# Reshaping a helical minibinder against a Bacillus TetR/AcrR regulator

The binder covers a largely helical surface of a TetR/AcrR family transcriptional regulator from Bacillus. Leucines and aromatic rings make up much of this surface, with polar and charged side chains among them, and the 66-residue minibinder lays two helices across it. Nothing here is tested at the bench: all structures and binding outcomes are computed.

Target sequence: MSAQSTRDRLIQAALALFKEKGYQAASTREIAQKAGVNHLTLFRHFGNKQNLFRESVIQHVSSGDFIGELEGILSGDLRQDLSFIAKAYLKENLEKGTVFLLYFNDAVQDKEVCELIMDIPRRLNRFLEAYFAKLYAEKKFQTATFKC

Starting binder: SNLARLKRVMRRSFGDNFPVTLRLLRRARRSGGGDDDDALDEVKRVLERRLSRIIEELIDIAQGRQ

In silico complex, binder last:
């Protein structure tokens, strides 16, 4: 893992402070200090506090791959697998929902952020459709085996 | 056709789950007043029960129970 970019450091510092103290209480000078970046550089990257907040939410909501994390742990047992998937979806909903609510309390509504949020259930549904399609192929195979 | 039924249930159930999550989180912030861990645990429990019901419906459909 090479050096973290200035943009990434600023976004991580911003998210941490917005979660800790809220949008209004977190200042851009404080965010720059936490990121180890001078204040002018922050404004070159983001222009203002509102856009820094927006970009931070976008990066957070679009980050991670909870679907990819599932693929290594599924067993083929329907109940066990669905329980694992539900737990992962719950964790994703809580994490992303908390950050999303910070945005809606303090910022303008935004189509791009909304579409990123709506992608979460869409991605889960695509994964589950593939999962059940595979399961039915195996069940049909197993059913044929039971014929005498 | 069972796959079609599963797809319909999943789209309805999981599509609604995120808005439900947001409503619960927003309510917990308003009523919590500073005891965020207990309020968050309550949101988790409500969502777990909801997801458990969704899971049982999906299992019933997948196993051919109509």
């Amino acid at each position: 893992m090479s050096a973290q970019s200035t943009r990434d450091r600023l976004i991580q510092a911003a998210l941490a402070l917005f979660k800790e103290k809220g949008y209004q209480a977190a200042s851009t000078r404080e965010i720059a200090q936490k990121a180890g970046v001078n204040h002018l550089t922050l404004f070159r990257h983001f222009g203002n506090k509102q856009n820094l907040f927006r970009e931070s939410v976008i990066q957070h909501v679009s980050s991670g791959d909870f679907i990819g994390e599932l693929e290594g742990i599924l067993s083929g047992d329907l109940r066990q697998d669905l329980s694992f998937i539900a737990k992962a979806y719950l964790k994703e909903n809580l994490e992303k929902g908390t950050v999303f609510l910070l945005y809606f309390n303090d910022a303008v509504q935004d189509k791009e952020v909304c579409e990123l949020i709506m992608d979460i259930p869409r991605r889960l549904n695509r994964f589950l459709e593939a999962y059940f399609a595979k399961l039915y192929a195996e069940k049909k195979f197993q059913t044929a085996t039971f014929k005498c | 056709s069972n796959l079609a039924r599963l797809k319909r249930v999943m789209r309805r159930s999981f599509g609604d789950n995120f808005p439900v999550t947001l409503r619960l989180l927003r309510r917990a912030r308003r009523s919590g007043g500073g005891d965020d861990d207990d309020a968050l645990d309550e949101v988790k429990r409500v969502l777990e029960r909801r997801l458990s019901r969704i899971i049982e419906e999906l299992i019933d459909i997948a196993q051919g129970r109509q």

Each design alters the baseline, meaning the best binder so far, and is compared with it. Changes always refer to binder residues.

## M10I+N17V

The M10I+N17V variant is predicted to bind better than the starting binder. Both positions lie in the first helix. Met10 rests on the target's Leu128, Glu129 and Phe132; isoleucine keeps these partners and adds Asn125. Val17, like the asparagine it replaces, meets the target's Tyr89, but offers the ring a nonpolar surface. Closer hydrophobic packing is a plausible explanation, although neither change can be credited alone. This design becomes the baseline.

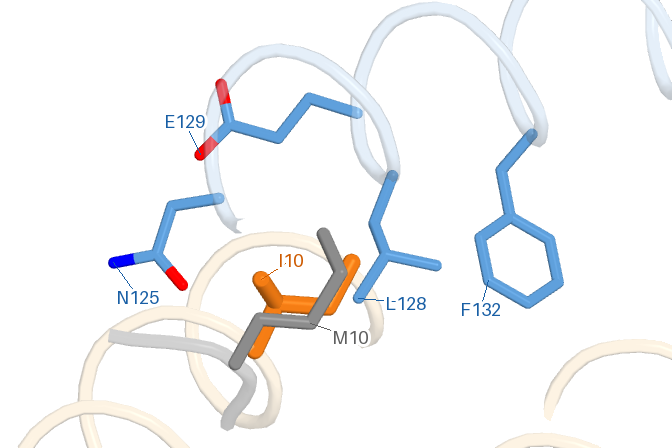
M10I beside target Asn125, Leu128, Glu129 and Phe132, with the old side chain gray, the new one orange and target residues blue. The close-ups each come from a single predicted structure, whose polar contacts are dashed; the description keeps to bonds found in a majority of the models.

## E56D+R65P

E56D+R65P keeps predicted affinity near baseline. In the second helix, the shorter Asp56 preserves the salt bridge that glutamate makes with the target's Arg79. Position 65, in a loop, has no lasting contact with the target as either residue. The baseline stays.

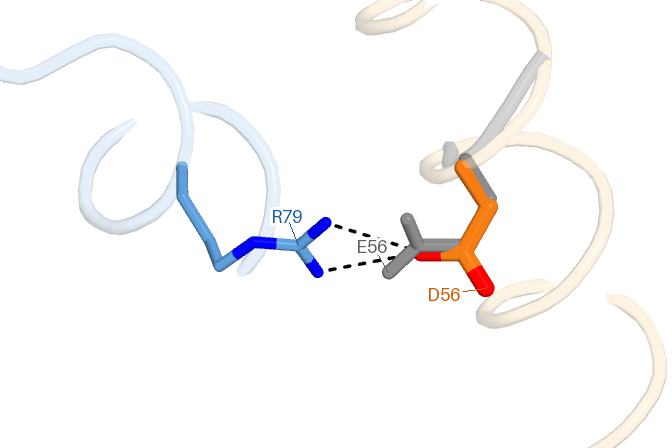
E56D next to the target's Arg79.

## K7R+L22V

With K7R+L22V, the complex is expected to form about as readily as before. Arg7 adds a salt bridge to the target's Glu129, which lysine only leans against. Further along the first helix, Leu22 spans the target's Gly97, Phe100 and Leu101, whereas the smaller valine reaches only Phe100. Gain and loss may cancel, or both may be minor. Neither change is kept.

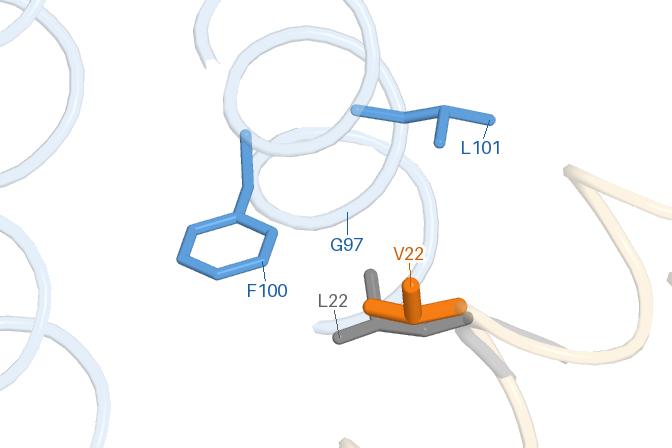
L22V with target Gly97, Phe100 and Leu101.

## F14Y+L58W

Computationally, the binder carrying F14Y+L58W compares very unfavorably with the baseline. Phe14, in the first helix, nestles among the target's Tyr89, Leu124 and Leu128, with a backbone hydrogen bond to Tyr89. Tyrosine retains the neighbors but loses the bond. In the second helix, Trp58 extends leucine's contact with the target's Phe132 to Leu82 and Leu128. An added hydroxyl and a bulkier ring may crowd this mostly nonpolar region, and the pair is dropped.

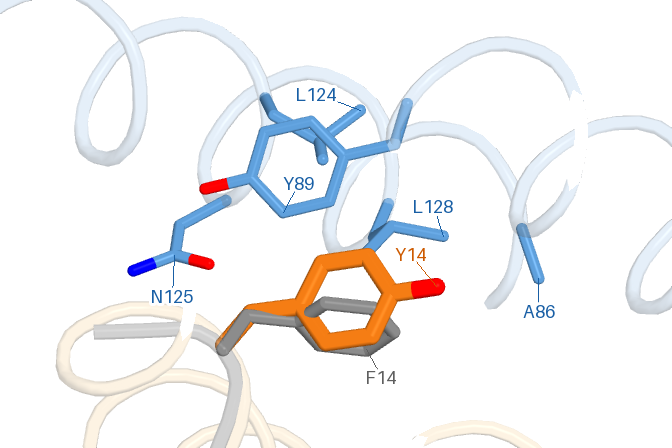
F14Y among target Ala86, Tyr89, Leu124, Asn125 and Leu128.

## I10K+L22V

When I10K+L22V is applied, modelled binding weakens. Lys10 forms a salt bridge with the target's Glu129 but gives up isoleucine's contact with Phe132, while Val22 loses the target's Gly97. Since L22V is tolerated alongside K7R, suspicion falls on lysine, whose charge may sit poorly beside the target's Leu128. The baseline is unchanged.

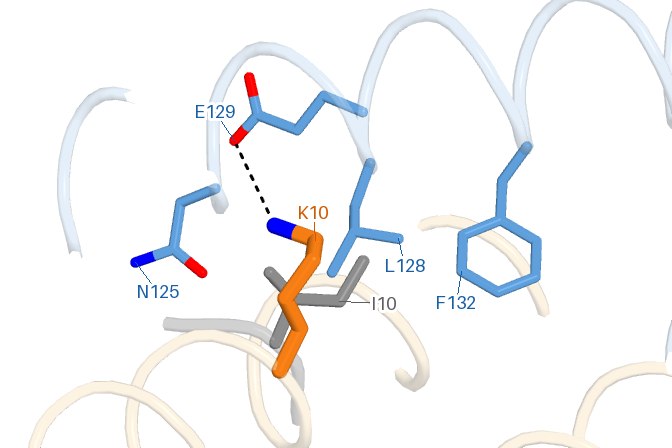
I10K with target Asn125, Leu128, Glu129 and Phe132.

## L22I+E56P

Following L22I+E56P, the predicted complex is less stable. Ile22 keeps leucine's partners on the target, Gly97, Phe100 and Leu101. Pro56 abandons the salt bridge to the target's Arg79 and places a residue with no backbone NH inside the second helix. Proline is therefore the likelier cause, and neither change is retained.

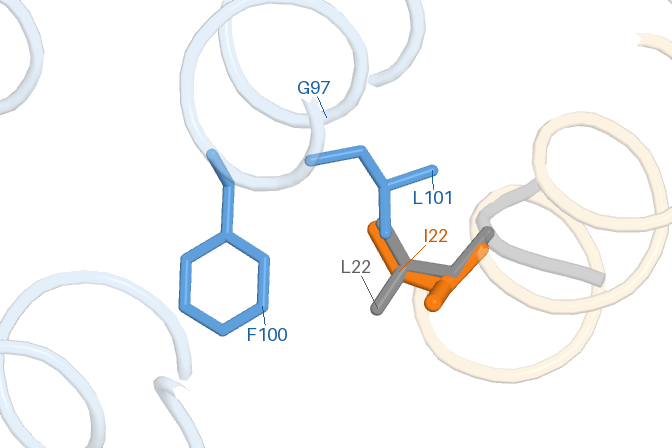
L22I against target Gly97, Phe100 and Leu101.

## F14Y+L25F

The F14Y+L25F variant is predicted to bind worse. Tyr14 again lacks the backbone hydrogen bond to the target's Tyr89. Later in the same helix, Leu25 covers the target's Gly97 and Leu101; phenylalanine holds Gly97 but trades Leu101 for Leu94. A second loss with tyrosine suggests that its hydroxyl is unwelcome, without isolating it. The baseline stands.

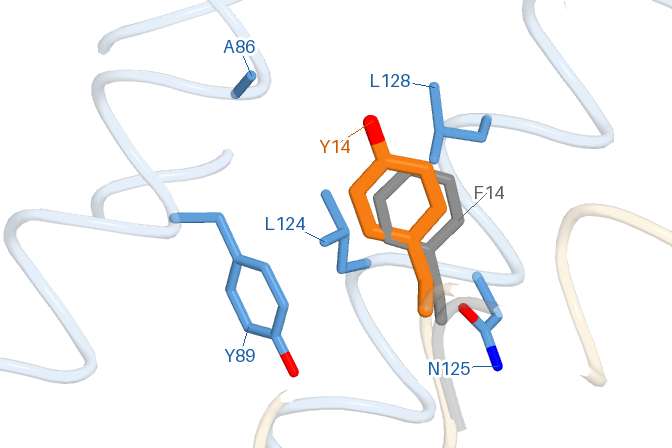
F14Y surrounded by target Ala86, Tyr89, Leu124, Asn125 and Leu128.

## I10T+E48D

I10T+E48D leaves computed affinity about where it is. Thr10 keeps the target's Asn125 and Leu128 but falls short of Glu129 and Phe132. In the second helix, Asp48 only grazes the target's Leu90, on which glutamate rests. These contacts are apparently dispensable, and position 10 seems to accept a small, uncharged polar residue. The pair is not adopted.

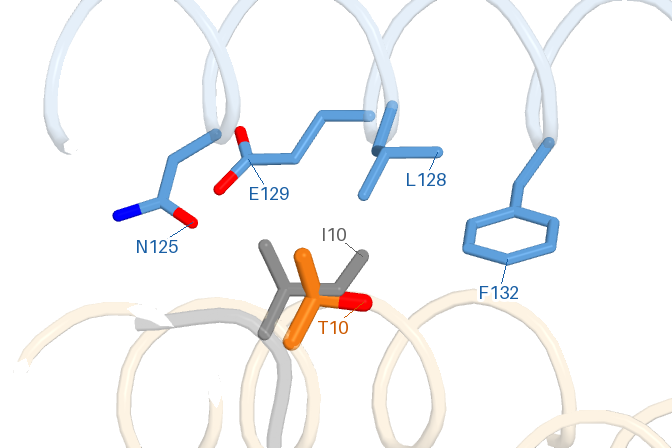
I10T near target Asn125, Leu128, Glu129 and Phe132.

## F18Y+D41E

With F18Y+D41E, the complex is expected to form less readily. In the first helix, Tyr18 keeps phenylalanine's contacts with the target's Asn93, Gly97 and Ile117 and adds Met118. Position 41 makes no steady contact before or after. The binder's Thr21 and Leu47, however, both leave the target's Leu94, so accommodating the hydroxyl may disturb nearby packing. The baseline remains.

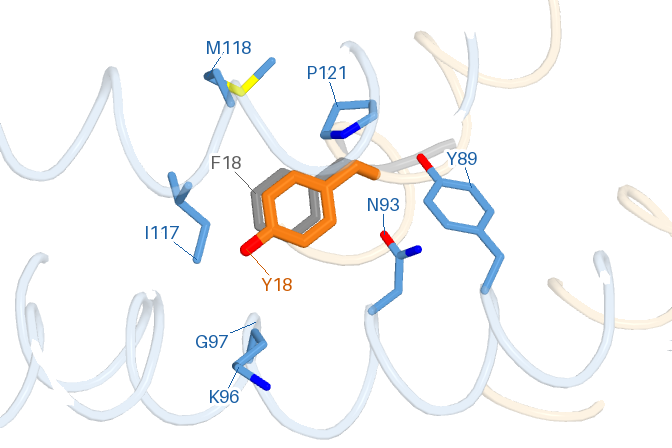
F18Y with target Tyr89, Asn93, Lys96, Gly97, Ile117, Met118 and Pro121.

## L6A+I55V

The binder carrying L6A+I55V performs comparably to the baseline in the model. Near the start of the first helix, Ala6 keeps the target's Phe132 but loses Tyr136. In the second, Val55 keeps the target's Leu82 but loses Ala86. Both sites seem to tolerate a smaller nonpolar side chain, though the changes are not carried forward.

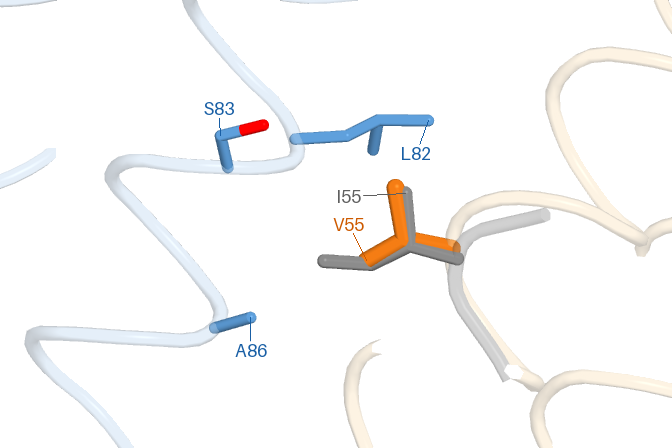
I55V beside target Leu82, Ser83 and Ala86.

## G15P+F18L

When G15P+F18L is applied, predicted binding strengthens. Gly15 hardly reaches the target's Pro121, whereas proline packs against both Pro121 and Asn125. Leu18 leaves phenylalanine's partners Asn93 and Gly97, keeps Ile117, and gains the target's Met118 and Pro121.

Together, the new residues cover a largely nonpolar patch around the target's Pro121. Proline often disrupts helices, but here its ring supplies surface that glycine lacks and may favor a useful backbone shape. The contributions cannot be separated. Both changes join M10I+N17V in the new baseline.

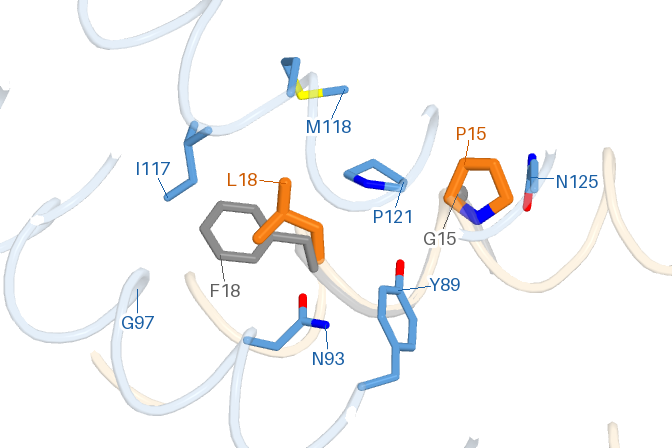
F18L and G15P with target Tyr89, Asn93, Gly97, Ile117, Met118, Pro121 and Asn125.

## L25R+I55M

Following L25R+I55M, the modelled complex is much less stable. Arg25 keeps the target's Leu101 but leaves Gly97, and Met55 keeps Leu82 but leaves Ala86. The binder's Pro15 and Val17 also lose their partners, suggesting a wider shift. I55V loses Ala86 too, with little apparent cost, so a long, charged residue at position 25 is a plausible culprit. The pair is discarded.

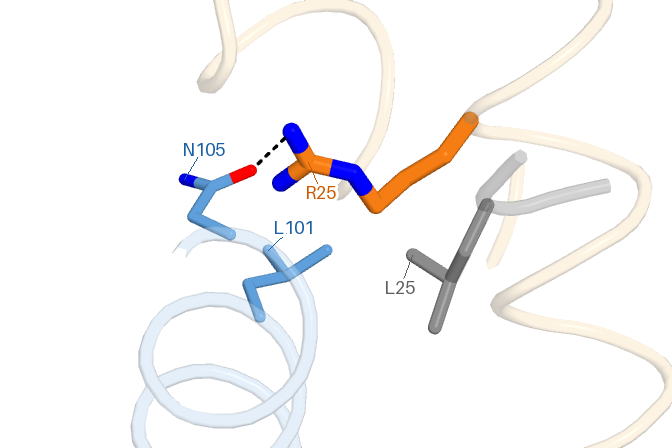
L25R near target Leu101 and Asn105, with the old binder superimposed on the new pose.

## F14H+V43L

The F14H+V43L variant is predicted to bind far worse. His14 gains a hydrogen bond to the target's Asn125 but loses Leu128 and the backbone bond to Tyr89, and the binder's Pro15 and Val17 disengage. Leu43, in the second helix, rests on the target's Leu94, which valine only brushes. The smaller, polar ring at position 14 probably fills its hydrophobic site poorly. The baseline holds.

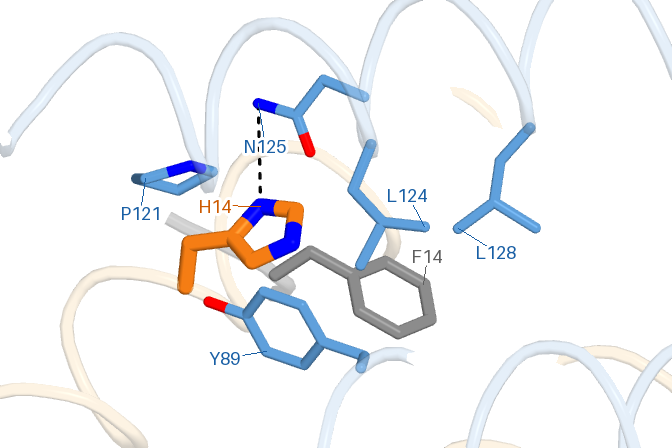
F14H among target Tyr89, Pro121, Leu124, Asn125 and Leu128.

## K7W+V17A

K7W+V17A sharply lowers predicted affinity. Trp7 still meets the target's Glu129, but without lysine's complementary charge, and Ala17 still meets Tyr89, but with less surface than valine. The binder's Pro15 and Leu18 both lose the target's Pro121, and Ile10 loses Glu129. The first helix may be less well seated, though the contacts do not reveal which change is responsible. Neither is kept.

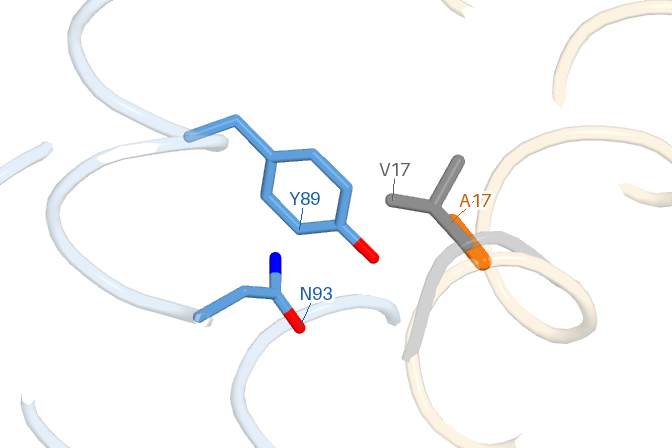
V17A beside target Tyr89 and Asn93.

## L6Q+E56Q

With L6Q+E56Q, the complex should form about as readily, according to the model. Gln6 retains leucine's contact with the target's Phe132 and adds a hydrogen bond to Tyr136. Gln56 replaces the salt bridge to the target's Arg79 with a hydrogen bond, so a negative charge appears optional there. The baseline is unchanged.

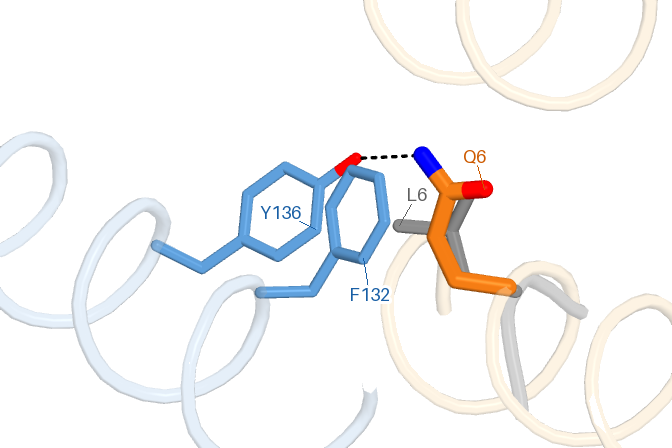
L6Q with target Phe132 and Tyr136.

## F14H+R26V

Computationally, the F14H+R26V binder falls far below the baseline. His14 bonds to the target's Asn125 but loses all of phenylalanine's packing against Tyr89, Leu124 and Leu128, along with the backbone bond. The adjacent Pro15 again disengages. Val26, in the same helix, settles on the target's Leu101, which arginine scarcely touches. Histidine is common to two large losses, strengthening the inference that position 14 needs a nonpolar ring. This pair is also dropped.

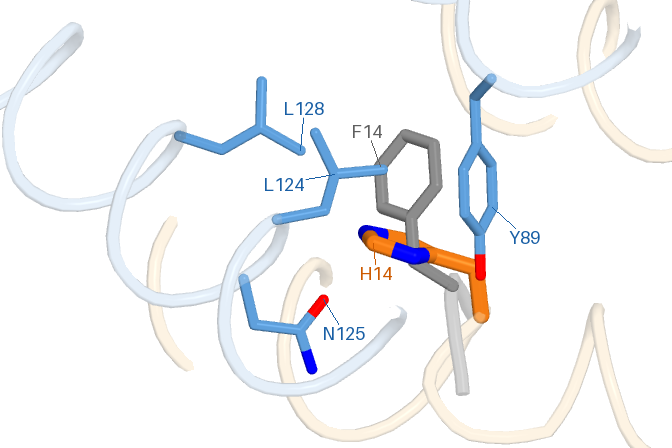
F14H with target Tyr89, Leu124, Asn125 and Leu128.

## L25F+E56Q

When L25F+E56Q is applied, predicted binding remains about the same. Phe25 lies over the target's Gly97 but gives up Leu101, and Gln56 again hydrogen-bonds to Arg79. Glycine has no side chain and may leave room for a flat ring. This tolerance points toward tyrosine as the liability in F14Y+L25F, although that design has a different baseline. Neither change is adopted.

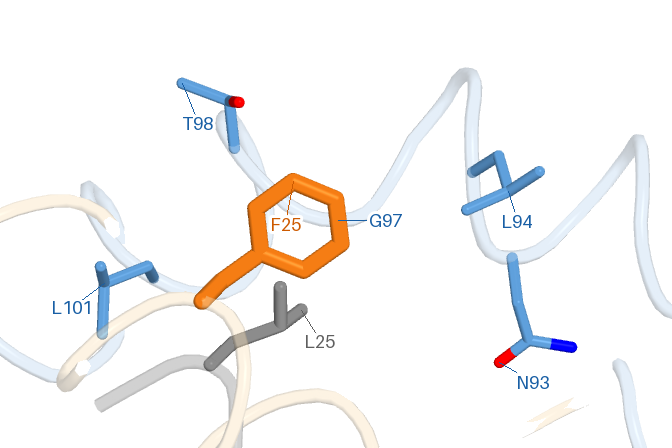
L25F near target Asn93, Leu94, Gly97, Thr98 and Leu101.

## L25Y+A62R

Following L25Y+A62R, the computed complex is less stable. Tyr25 keeps the target's Gly97, loses Leu101 and bonds to the backbone of Leu94. Late in the second helix, Ala62 makes only glancing contacts; arginine reaches the target's Leu78 and Tyr136 but brings its positive charge close to Lys139. Repulsion may contribute, as may Leu18 of the binder leaving the target's Ile117 and Met118. The baseline stays.

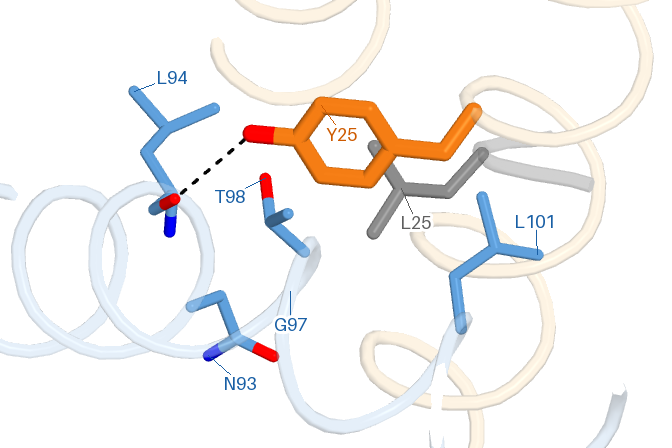
L25Y with target Asn93, Leu94, Gly97, Thr98 and Leu101.

## The resulting binder

The best design overall carries M10I+G15P+N17V+F18L. It is predicted to bind better than the starting binder, and its interface is modelled with confidence.

Final binder: SNLARLKRVIRRSFPDVLPVTLRLLRRARRSGGGDDDDALDEVKRVLERRLSRIIEELIDIAQGRQ

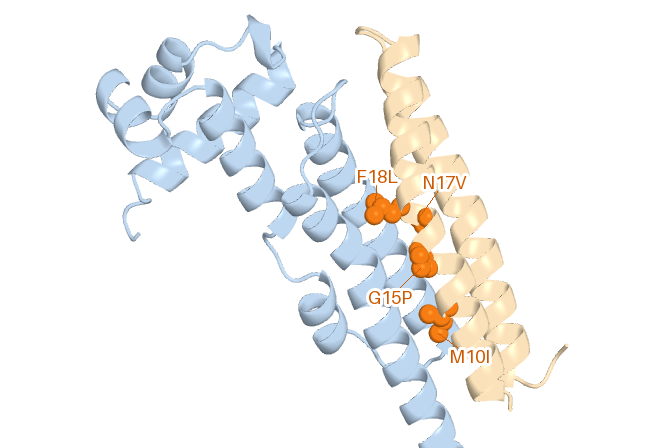
The whole final complex, with the target pale blue, the binder pale orange and side chains that differ from the start shown as orange spheres.

## What the target wants

The predictions favor a nonpolar face along the binder's first helix, centered on Phe14 against the target's Tyr89, Leu124 and Leu128. Around it, they favor Ile10 near the target's Phe132, Val17 on Tyr89, and Pro15 with Leu18 over the Pro121 patch, although threonine is tolerated at position 10. Binder positions 22 and 25 suit hydrophobic residues over the target's Gly97 to Leu101 stretch.

In the second helix, Leu47, Leu51, Ile55, Leu58 and Ile59 continue the nonpolar surface. Binder position 56 accepts glutamate, aspartate or glutamine opposite the target's Arg79, and position 6 accepts smaller or polar residues.

Because changes come in pairs, individual warnings are inferences. The clearest is against tyrosine or histidine at binder position 14. The predictions also disfavor designs with positive charge at 10, 25 or 62, tyrosine at 18 or 25, proline at 56, tryptophan at 7 or 58, or alanine at 17. A new hydrogen bond or salt bridge does not appear to repay the loss of central hydrophobic packing.